Consider the chemical problem posed by a DeoR/GlpR family DNA-binding transcription regulator from Clostridium botulinum, or perhaps one domain of it. The site mixes two kinds of surface. Its center is greasy: Ile82, Leu85, Ala86 and Leu89 lie on one helix, Phe107 on another, and Phe150 and Ile170 on strands. A strand running from Lys167 to Gly174 also offers its backbone for pairing. Around this lie charges, among them Arg71, Glu78, Lys79, Asp99 and Arg179. A binder must cover the grease, pair with the strand and place its own charges sensibly.

The target chain: MYQEERMNKILEYLKINKRIKVDEICKMCNVSRDTARRDLVNLEKEGAILRTHGGAILPNTRGKVKNYEDRLLTYPTEKKLIAKLATSLIKNTDKLIMDSSTTVQIFAEMLEVENLSVITNSINLAHTLSKKANIDIHLLGGILDCEYKFLYGPSTIDMLSNYFADKACIGALGISESRPQQIWK

The binder was a 68-residue miniprotein, and this was its first sequence: MVFSIDLDELRRLLRRFRRFRFNLELLISIFRQFREEEEEDDGEVAPFKVVINKGKNDALIIIDRKKR

In the starting model, the binder strand around Ala59, Ile61 and Ile63 paired backbone to backbone with target Ala172, Ile170 and Ala168. Binder Leu60 and Ile62 covered the greasy helix, while Asn57 and Asp58 met target Glu78 and Lys79. All the structures and binding outcomes described here were calculated; none was measured in a laboratory.

The first candidate carried a single edit, Lys49→Val, on a binder strand. Lys49 had no steady contact with the target. The edit was predicted to improve binding, and the candidate became the current lead. Val49 made no steady contact either, but the modelled pose shifted: neighboring Val50 now met target Leu89, and Ile52 reached Ile82 and Leu85. Any benefit was therefore probably indirect, perhaps because a greasy residue suits this strand better than a charged one.

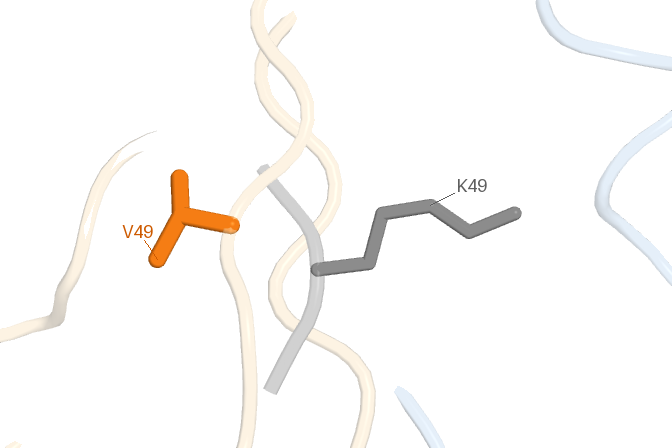
Close-up of Lys49→Val, with the old binder laid onto the new pose: the old side chain is gray and the new one orange; target residues would be blue, but none is close enough to be drawn. Here and below, any dashes link polar atoms that lie close in one sampled model; the text follows the consensus of the predictions, so the two can differ.

The second candidate combined Glu9→Tyr and Ala59→His. Glu9, on the first helix, only grazed target Arg179. Ala59 paired with the backbone of Ala172 and touched Ile175. Together the edits were predicted to impair binding, so the current lead stayed. His59 kept the pairing and both neighbors, while Tyr9 found no steady partner; elsewhere, Ile63 lost Ile170. The contacts explain little, though the bulk of histidine in place of a small alanine may have strained the fit.

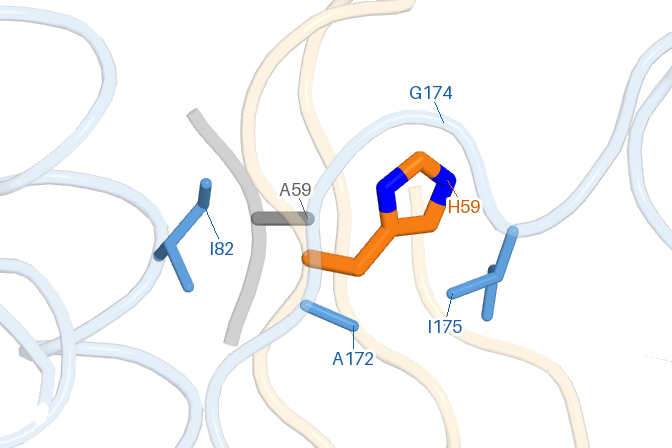
Close-up of Ala59→His, with target Ile82, Ala172, Gly174 and Ile175.

Next came Phe34→Ile with Lys56→Phe. Phe34, on the second helix, lay against target Asp166, Lys167 and Ala168. Lys56, in a loop, used its backbone to hydrogen-bond Glu78. This pair, too, was expected to weaken binding, and the lead was kept. Ile34 held on to Lys167 alone, and Phe56 rested on Ser176 without the bond to Glu78. The smaller isoleucine probably covered less surface, but the two edits cannot be separated.

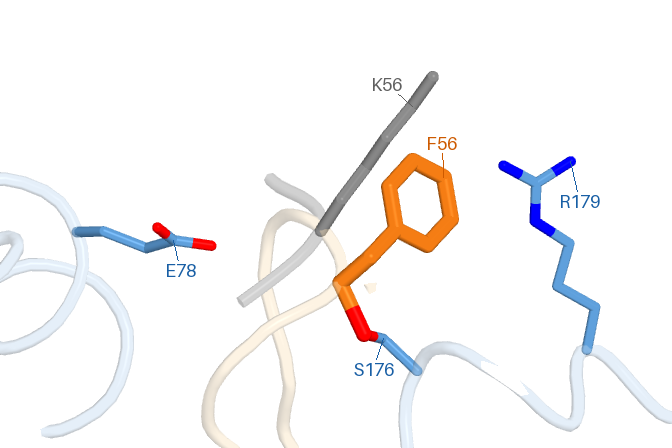
Close-up of Lys56→Phe, with target Glu78, Ser176 and Arg179.

The fourth candidate held Arg16→Lys and Ile63→Asn. Arg16 sat near Arg179, a like charge. Ile63 paired with the backbone of Ala168 and placed its side chain against Ala168 and Ile170. Predicted binding was strongly impaired, and the lead did not change. The model could not place either new side chain reliably, so there are no new contacts to read. A polar asparagine is likely a poor substitute for isoleucine beside such greasy neighbors.

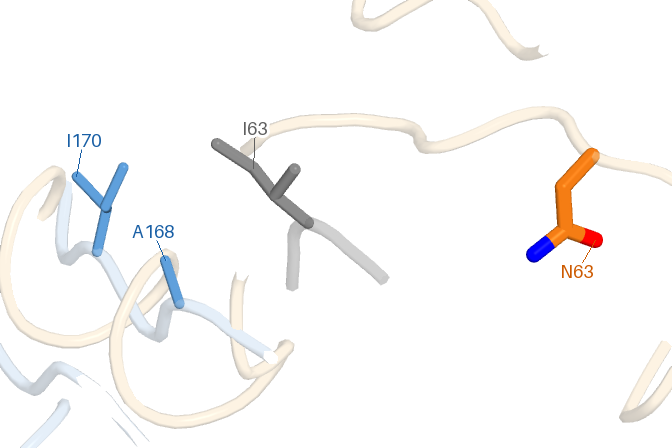
Close-up of Ile63→Asn, laid onto the earlier design's pose, with target Ala168 and Ile170.

Arg18→His and Ile63→Gln were then tried together. Arg18, on a short binder strand, lay against target Leu50, Pro59 and Asn60; Ile63 had the contacts just described. The computed result was again a strong loss of binding, leaving the lead in place. Neither new residue had a dependable position in the model. Glutamine, like asparagine, puts a polar amide where a greasy side chain had been, although the change at Arg18 may share the blame.

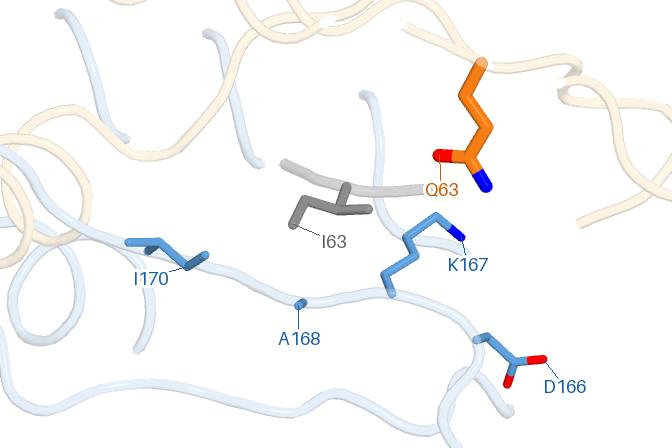
Close-up of Ile63→Gln, laid onto the earlier design's pose, with target Asp166, Lys167, Ala168 and Ile170.

The sixth candidate had one edit, Leu60→Met, in the middle of the pairing strand. Leu60 touched target Ile82, Ala86, Val104 and Phe107. Binding was predicted to stay about the same, so the current lead was retained. Met60 kept Ala86, Val104 and Phe107 and exchanged Ile82 for Cys169. Both side chains are greasy and similar in size, which probably accounts for the small effect.

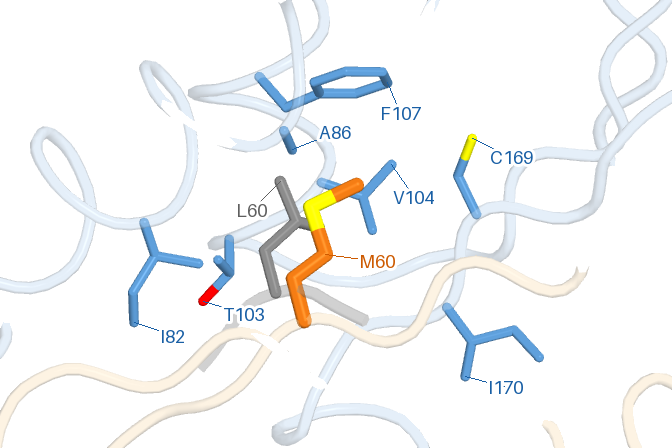
Close-up of Leu60→Met, with target Ile82, Ala86, Thr103, Val104, Phe107, Cys169 and Ile170.

Two edits on the same strand followed: Ile61→Arg and Ile63→Met. Ile61 paired with the backbone of Ile170, and Ile63 paired with Ala168 while covering Ala168 and Ile170. The model predicted severely impaired binding, and the lead stood. Neither replacement could be positioned with confidence. Arginine brings a charge into a greasy stretch, a plausible cause, but methionine at 63 was never separated from it.

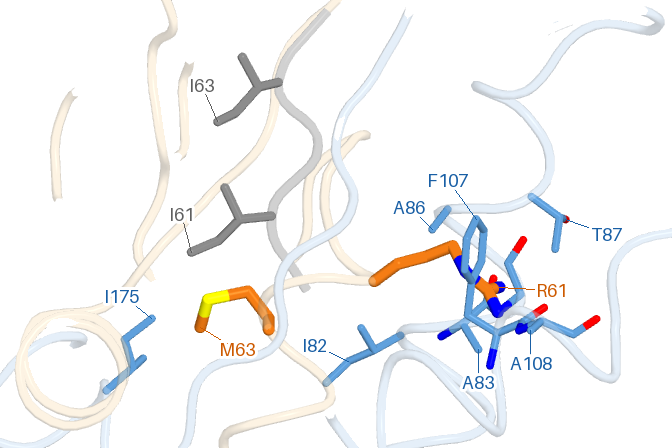
Close-up of Ile61→Arg and Ile63→Met, laid onto the earlier design's pose, with target Ile82, Ala83, Lys84, Ala86, Thr87, Phe107, Ala108 and Ile175.

The eighth candidate joined Arg21→His to Ile63→Pro. Arg21, at the start of the second helix, made only slight contact with target Asn60, whereas Ile63 was both paired and buried against Ala168 and Ile170. Binding was again predicted to be strongly impaired; the lead remained. No trustworthy placement emerged for either new residue. Proline generally disrupts strand pairing, so it is the likelier culprit, though not a proven one.

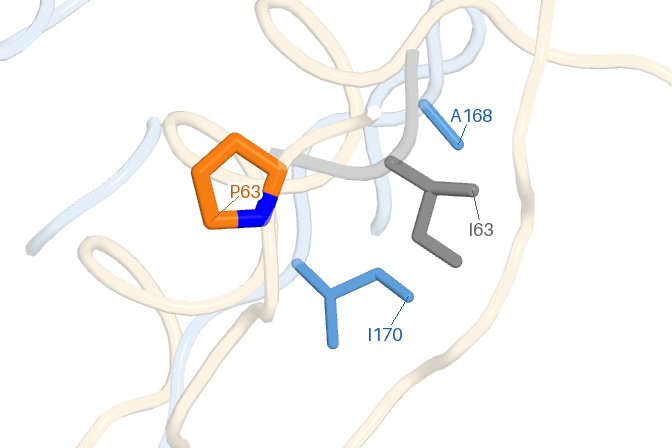
Close-up of Ile63→Pro, laid onto the earlier design's pose, with target Ala168 and Ile170.

Arg16→Lys returned in the ninth candidate, now beside Arg21→Ser. Arg16 faced the like charge of Arg179, and Arg21 grazed Asn60. Predicted binding hardly moved, and the lead was unchanged. Neither Lys16 nor Ser21 had a steady target contact. Since the old residues had few favorable contacts to lose, a small effect is reasonable. It also makes Arg16→Lys a less likely cause of the fourth candidate's failure, which arose from the same lead.

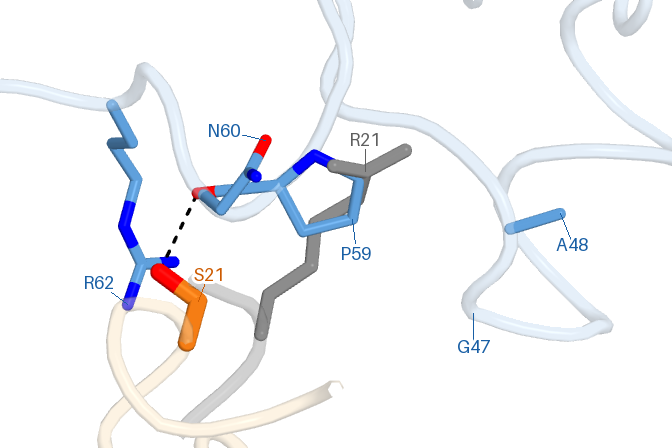
Close-up of Arg21→Ser, with target Gly47, Ala48, Pro59, Asn60 and Arg62.

The tenth candidate paired Arg19→Met with Asn23→Gln. Arg19 touched target Leu173 but also lay near Arg71, another positive charge. Asn23, on the second helix, just reached Asn121 and Phe150. The pair was predicted to improve binding and became the current lead. Met19 formed a backbone pair with Ile183, and the Gln23 side chain hydrogen-bonded Asp99 and the backbone of Gly171. Nearby, Arg16 and Arg18 gained backbone bonds to Ser176 and Leu173. The new polar contacts of glutamine may have helped, but credit belongs to the pair.

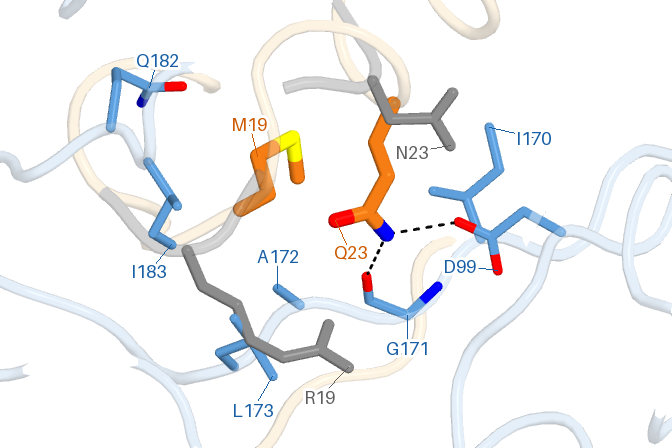
Close-up of Arg19→Met and Asn23→Gln, with target Asp99, Ile170, Gly171, Ala172, Leu173, Gln182 and Ile183.

On this new lead, Ile63→Leu and Asp64→Leu were tried together. In this pose Ile63 was listed only for its backbone pairing with Ala168, and Asp64 lay against Lys167. The prediction was for roughly unchanged binding, so the lead carried on. Leu63 kept the pairing and added side-chain contact with Ala168; Leu64 stayed on Lys167. Leucine is as greasy as isoleucine, which may be why this pair was tolerated.

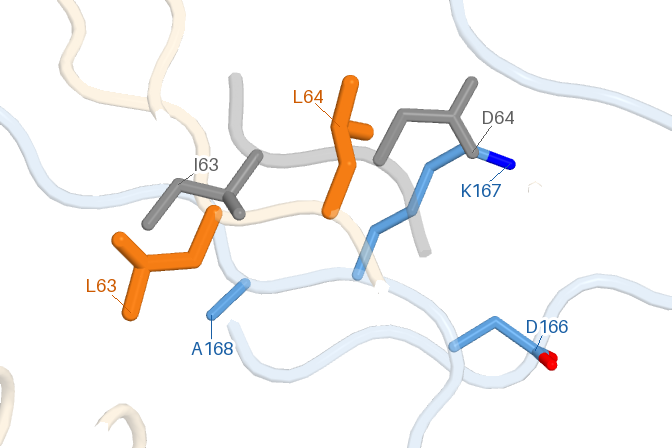
Close-up of Ile63→Leu and Asp64→Leu, with target Asp166, Lys167 and Ala168.

The twelfth candidate changed two aromatic residues, Phe17→Ser and Phe22→Glu. Phe17 covered target Ala172 and Ile175. Phe22 filled a larger area formed by Phe150, Tyr152, Gly153, Thr156 and Ile157. Binding was predicted to be impaired, and the lead was not replaced. Ser17 only brushed its neighbors, and Glu22 kept just Phe150 and Tyr152. Losing two greasy rings is a sensible explanation, but it does not say which one mattered more.

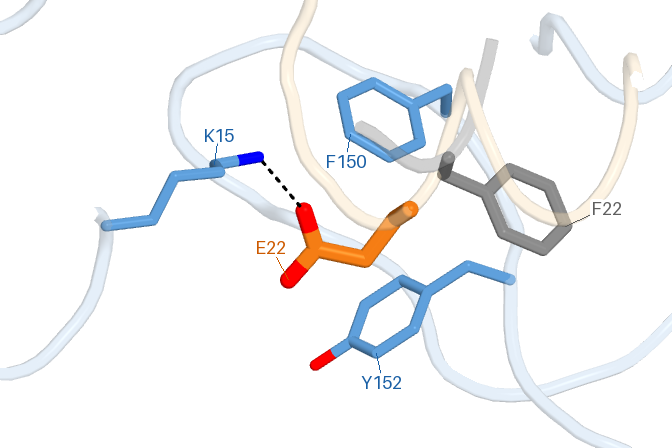
Close-up of Phe22→Glu, with the old binder laid onto the new pose and target Lys15, Phe150 and Tyr152.

Pro47→Tyr was tested alone. Pro47, in a loop, had no steady contact with the target. Even so, the edit was predicted to impair binding strongly, and the lead was kept. Tyr47 made no steady contact either. At a distance, Phe20 lost Lys185, Ile30 lost Leu160 and the backbone of Asn57 lost Glu78, while Leu60 gained Ala86. These changes do not explain so large an effect.

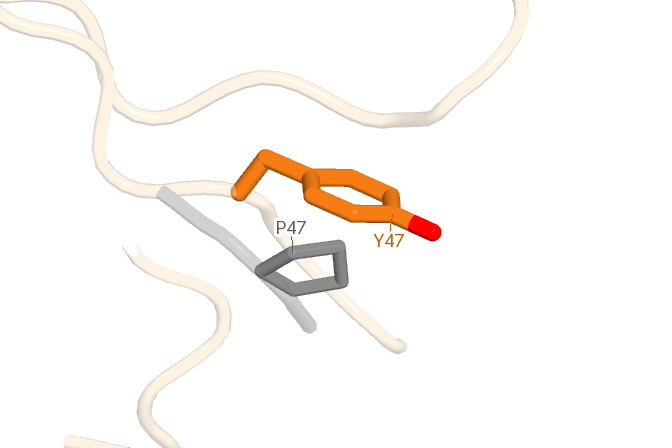
Close-up of Pro47→Tyr, with no target residue close enough to be drawn.

Arg16→Leu and Leu27→Tyr made up the fourteenth candidate. By now Arg16 was paired through its backbone with Ser176, and Leu27 lay against Ile170. A large loss of binding was predicted, so the lead held its place. Leu16 moved onto target Ala48, and the pairing with Ser176 was gone. Tyr27 kept Ile170 and even hydrogen-bonded Asp99. Arg18, however, lost its contacts with Leu173 and Gly174. The new bond evidently did not compensate, and the edits cannot be judged apart.

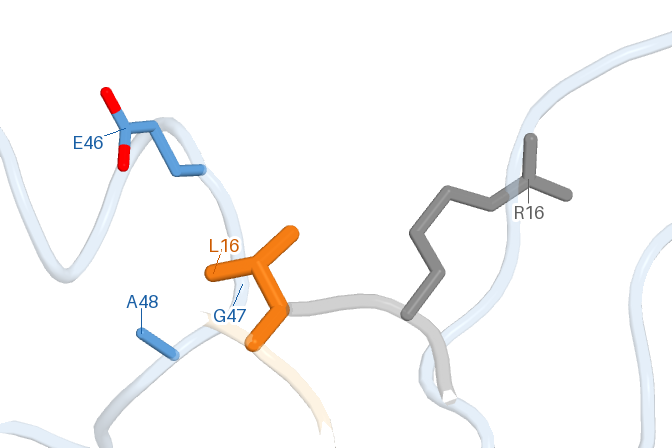
Close-up of Arg16→Leu, with the old binder laid onto the new pose and target Glu46, Gly47 and Ala48.

The fifteenth candidate returned to the strand of the first edit with Phe48→Leu and Val50→Phe. Phe48 had no steady target contact; Val50 lay against Leu89. Together they were predicted to improve binding, and this became the current lead. Leu48 still touched nothing steadily, and Phe50 stayed on Leu89. The larger ring may cover that leucine better, but the contact list cannot confirm it or separate the two edits.

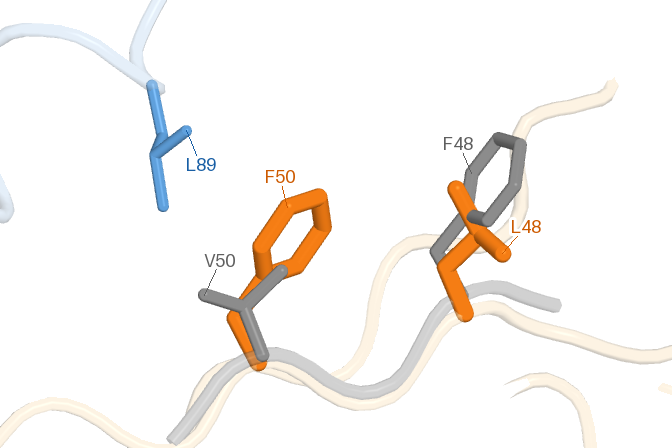
Close-up of Val50→Phe and Phe48→Leu, with target Leu89.

Ile63→Leu was then made on its own. Ile63 was still paired with the backbone of Ala168. This time binding was predicted to be impaired, and the lead was retained. Leu63 kept the pairing and touched Ala168, but Arg18 lost Gly174, Gln181 and Ile183. Those distant losses may matter more than anything at 63 itself. The earlier, harmless version included Asp64→Leu and was built on a different lead, so either difference could explain the contrast.

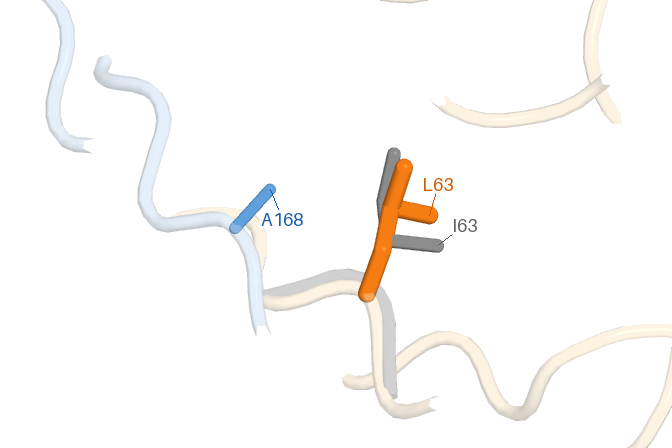
Close-up of Ile63→Leu, with the old binder laid onto the new pose and target Ala168.

Another pair joined Glu9→Gln to Phe17→Ser. Glu9 had no steady contact, while Phe17 covered Ala172 and Ile175. Binding was predicted to be severely impaired; the lead stayed as it was. Gln9 barely met Gln182 and Ile183. The side chain of Ser17 hydrogen-bonded the backbone of Leu173, but its greasy contacts were gone, as were the backbone bonds of Arg16 and Arg18 to Ser176 and Leu173. Loss of the aromatic ring is the likelier reason, though Glu9→Gln came with it.

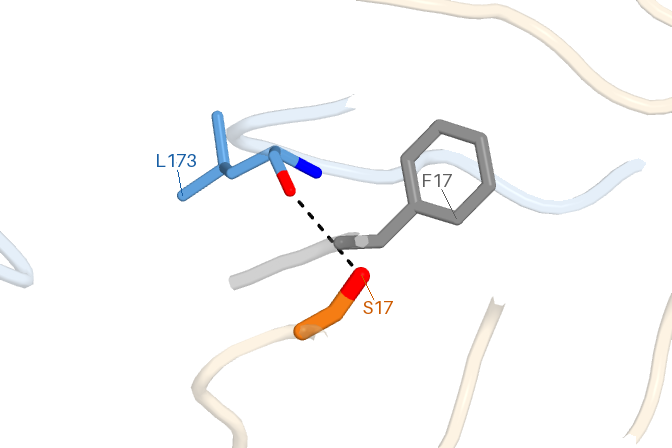
Close-up of Phe17→Ser, with the old binder laid onto the new pose and target Leu173.

The eighteenth candidate isolated position 22 with Phe22→Gln. Phe22 touched Phe150, Tyr152, Gly153, Thr156 and Ile157, and its backbone paired with Lys185. The edit was predicted to impair binding strongly and was not carried forward. Gln22 kept only Phe150 and Tyr152, and the Arg16 and Arg18 backbone bonds disappeared here too. A polar amide probably cannot replace a greasy ring on this surface.

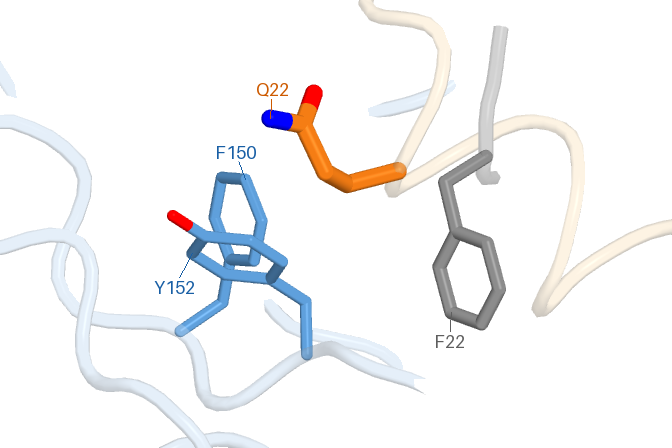
Close-up of Phe22→Gln, with the old binder laid onto the new pose and target Phe150 and Tyr152.

The best design overall was therefore the fifteenth candidate, which carried Lys49→Val, Arg19→Met, Asn23→Gln, Phe48→Leu and Val50→Phe. Its binding was predicted to be far better than that of the starting design. Its sequence: MVFSIDLDELRRLLRRFRMFRFQLELLISIFRQFREEEEEDDGEVAPLVFVINKGKNDALIIIDRKKR

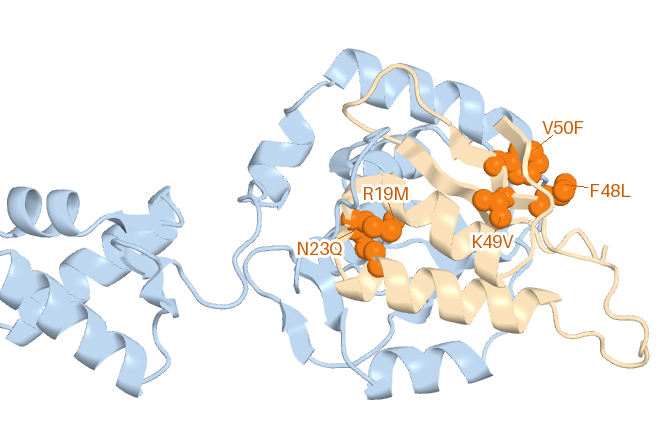
The whole final complex, with the target pale blue, the binder pale orange and the side chains that differ from the start shown as orange spheres.

What, then, does this target want from a binder? The predictions favor a greasy, well-paired strand facing target residues 168 to 172. Binder position 63 is best left as isoleucine: asparagine, glutamine, proline and methionine all accompanied large losses, though always with a second edit, and leucine gave mixed results. Position 60 accepts leucine or methionine. Arginine at 61 looks risky, but it was tested only alongside a change at 63.

Position 22 has the clearest lesson. It calls for phenylalanine against Phe150, Tyr152 and Ile157, and polar or charged replacements should be avoided. Phenylalanine at 17, over Ala172 and Ile175, also appears worth keeping, although serine was tried there only in pairs. Near Asp99 and Gly171, glutamine at 23 offers suitable hydrogen bonds, and it was favored together with methionine at 19.

On the strand facing Leu89, the predictions favor valine at 49, and leucine at 48 together with phenylalanine at 50. Proline at 47 should stay, even though the contacts do not say why. The broader advice is to match greasy side chains to greasy surface, to protect the backbone pairing, and not to assume that a new hydrogen bond will repay lost greasy contact. Residues that never touch the target deserve care as well, because edits at 47 and 49 changed the predicted outcome without making a steady contact of their own.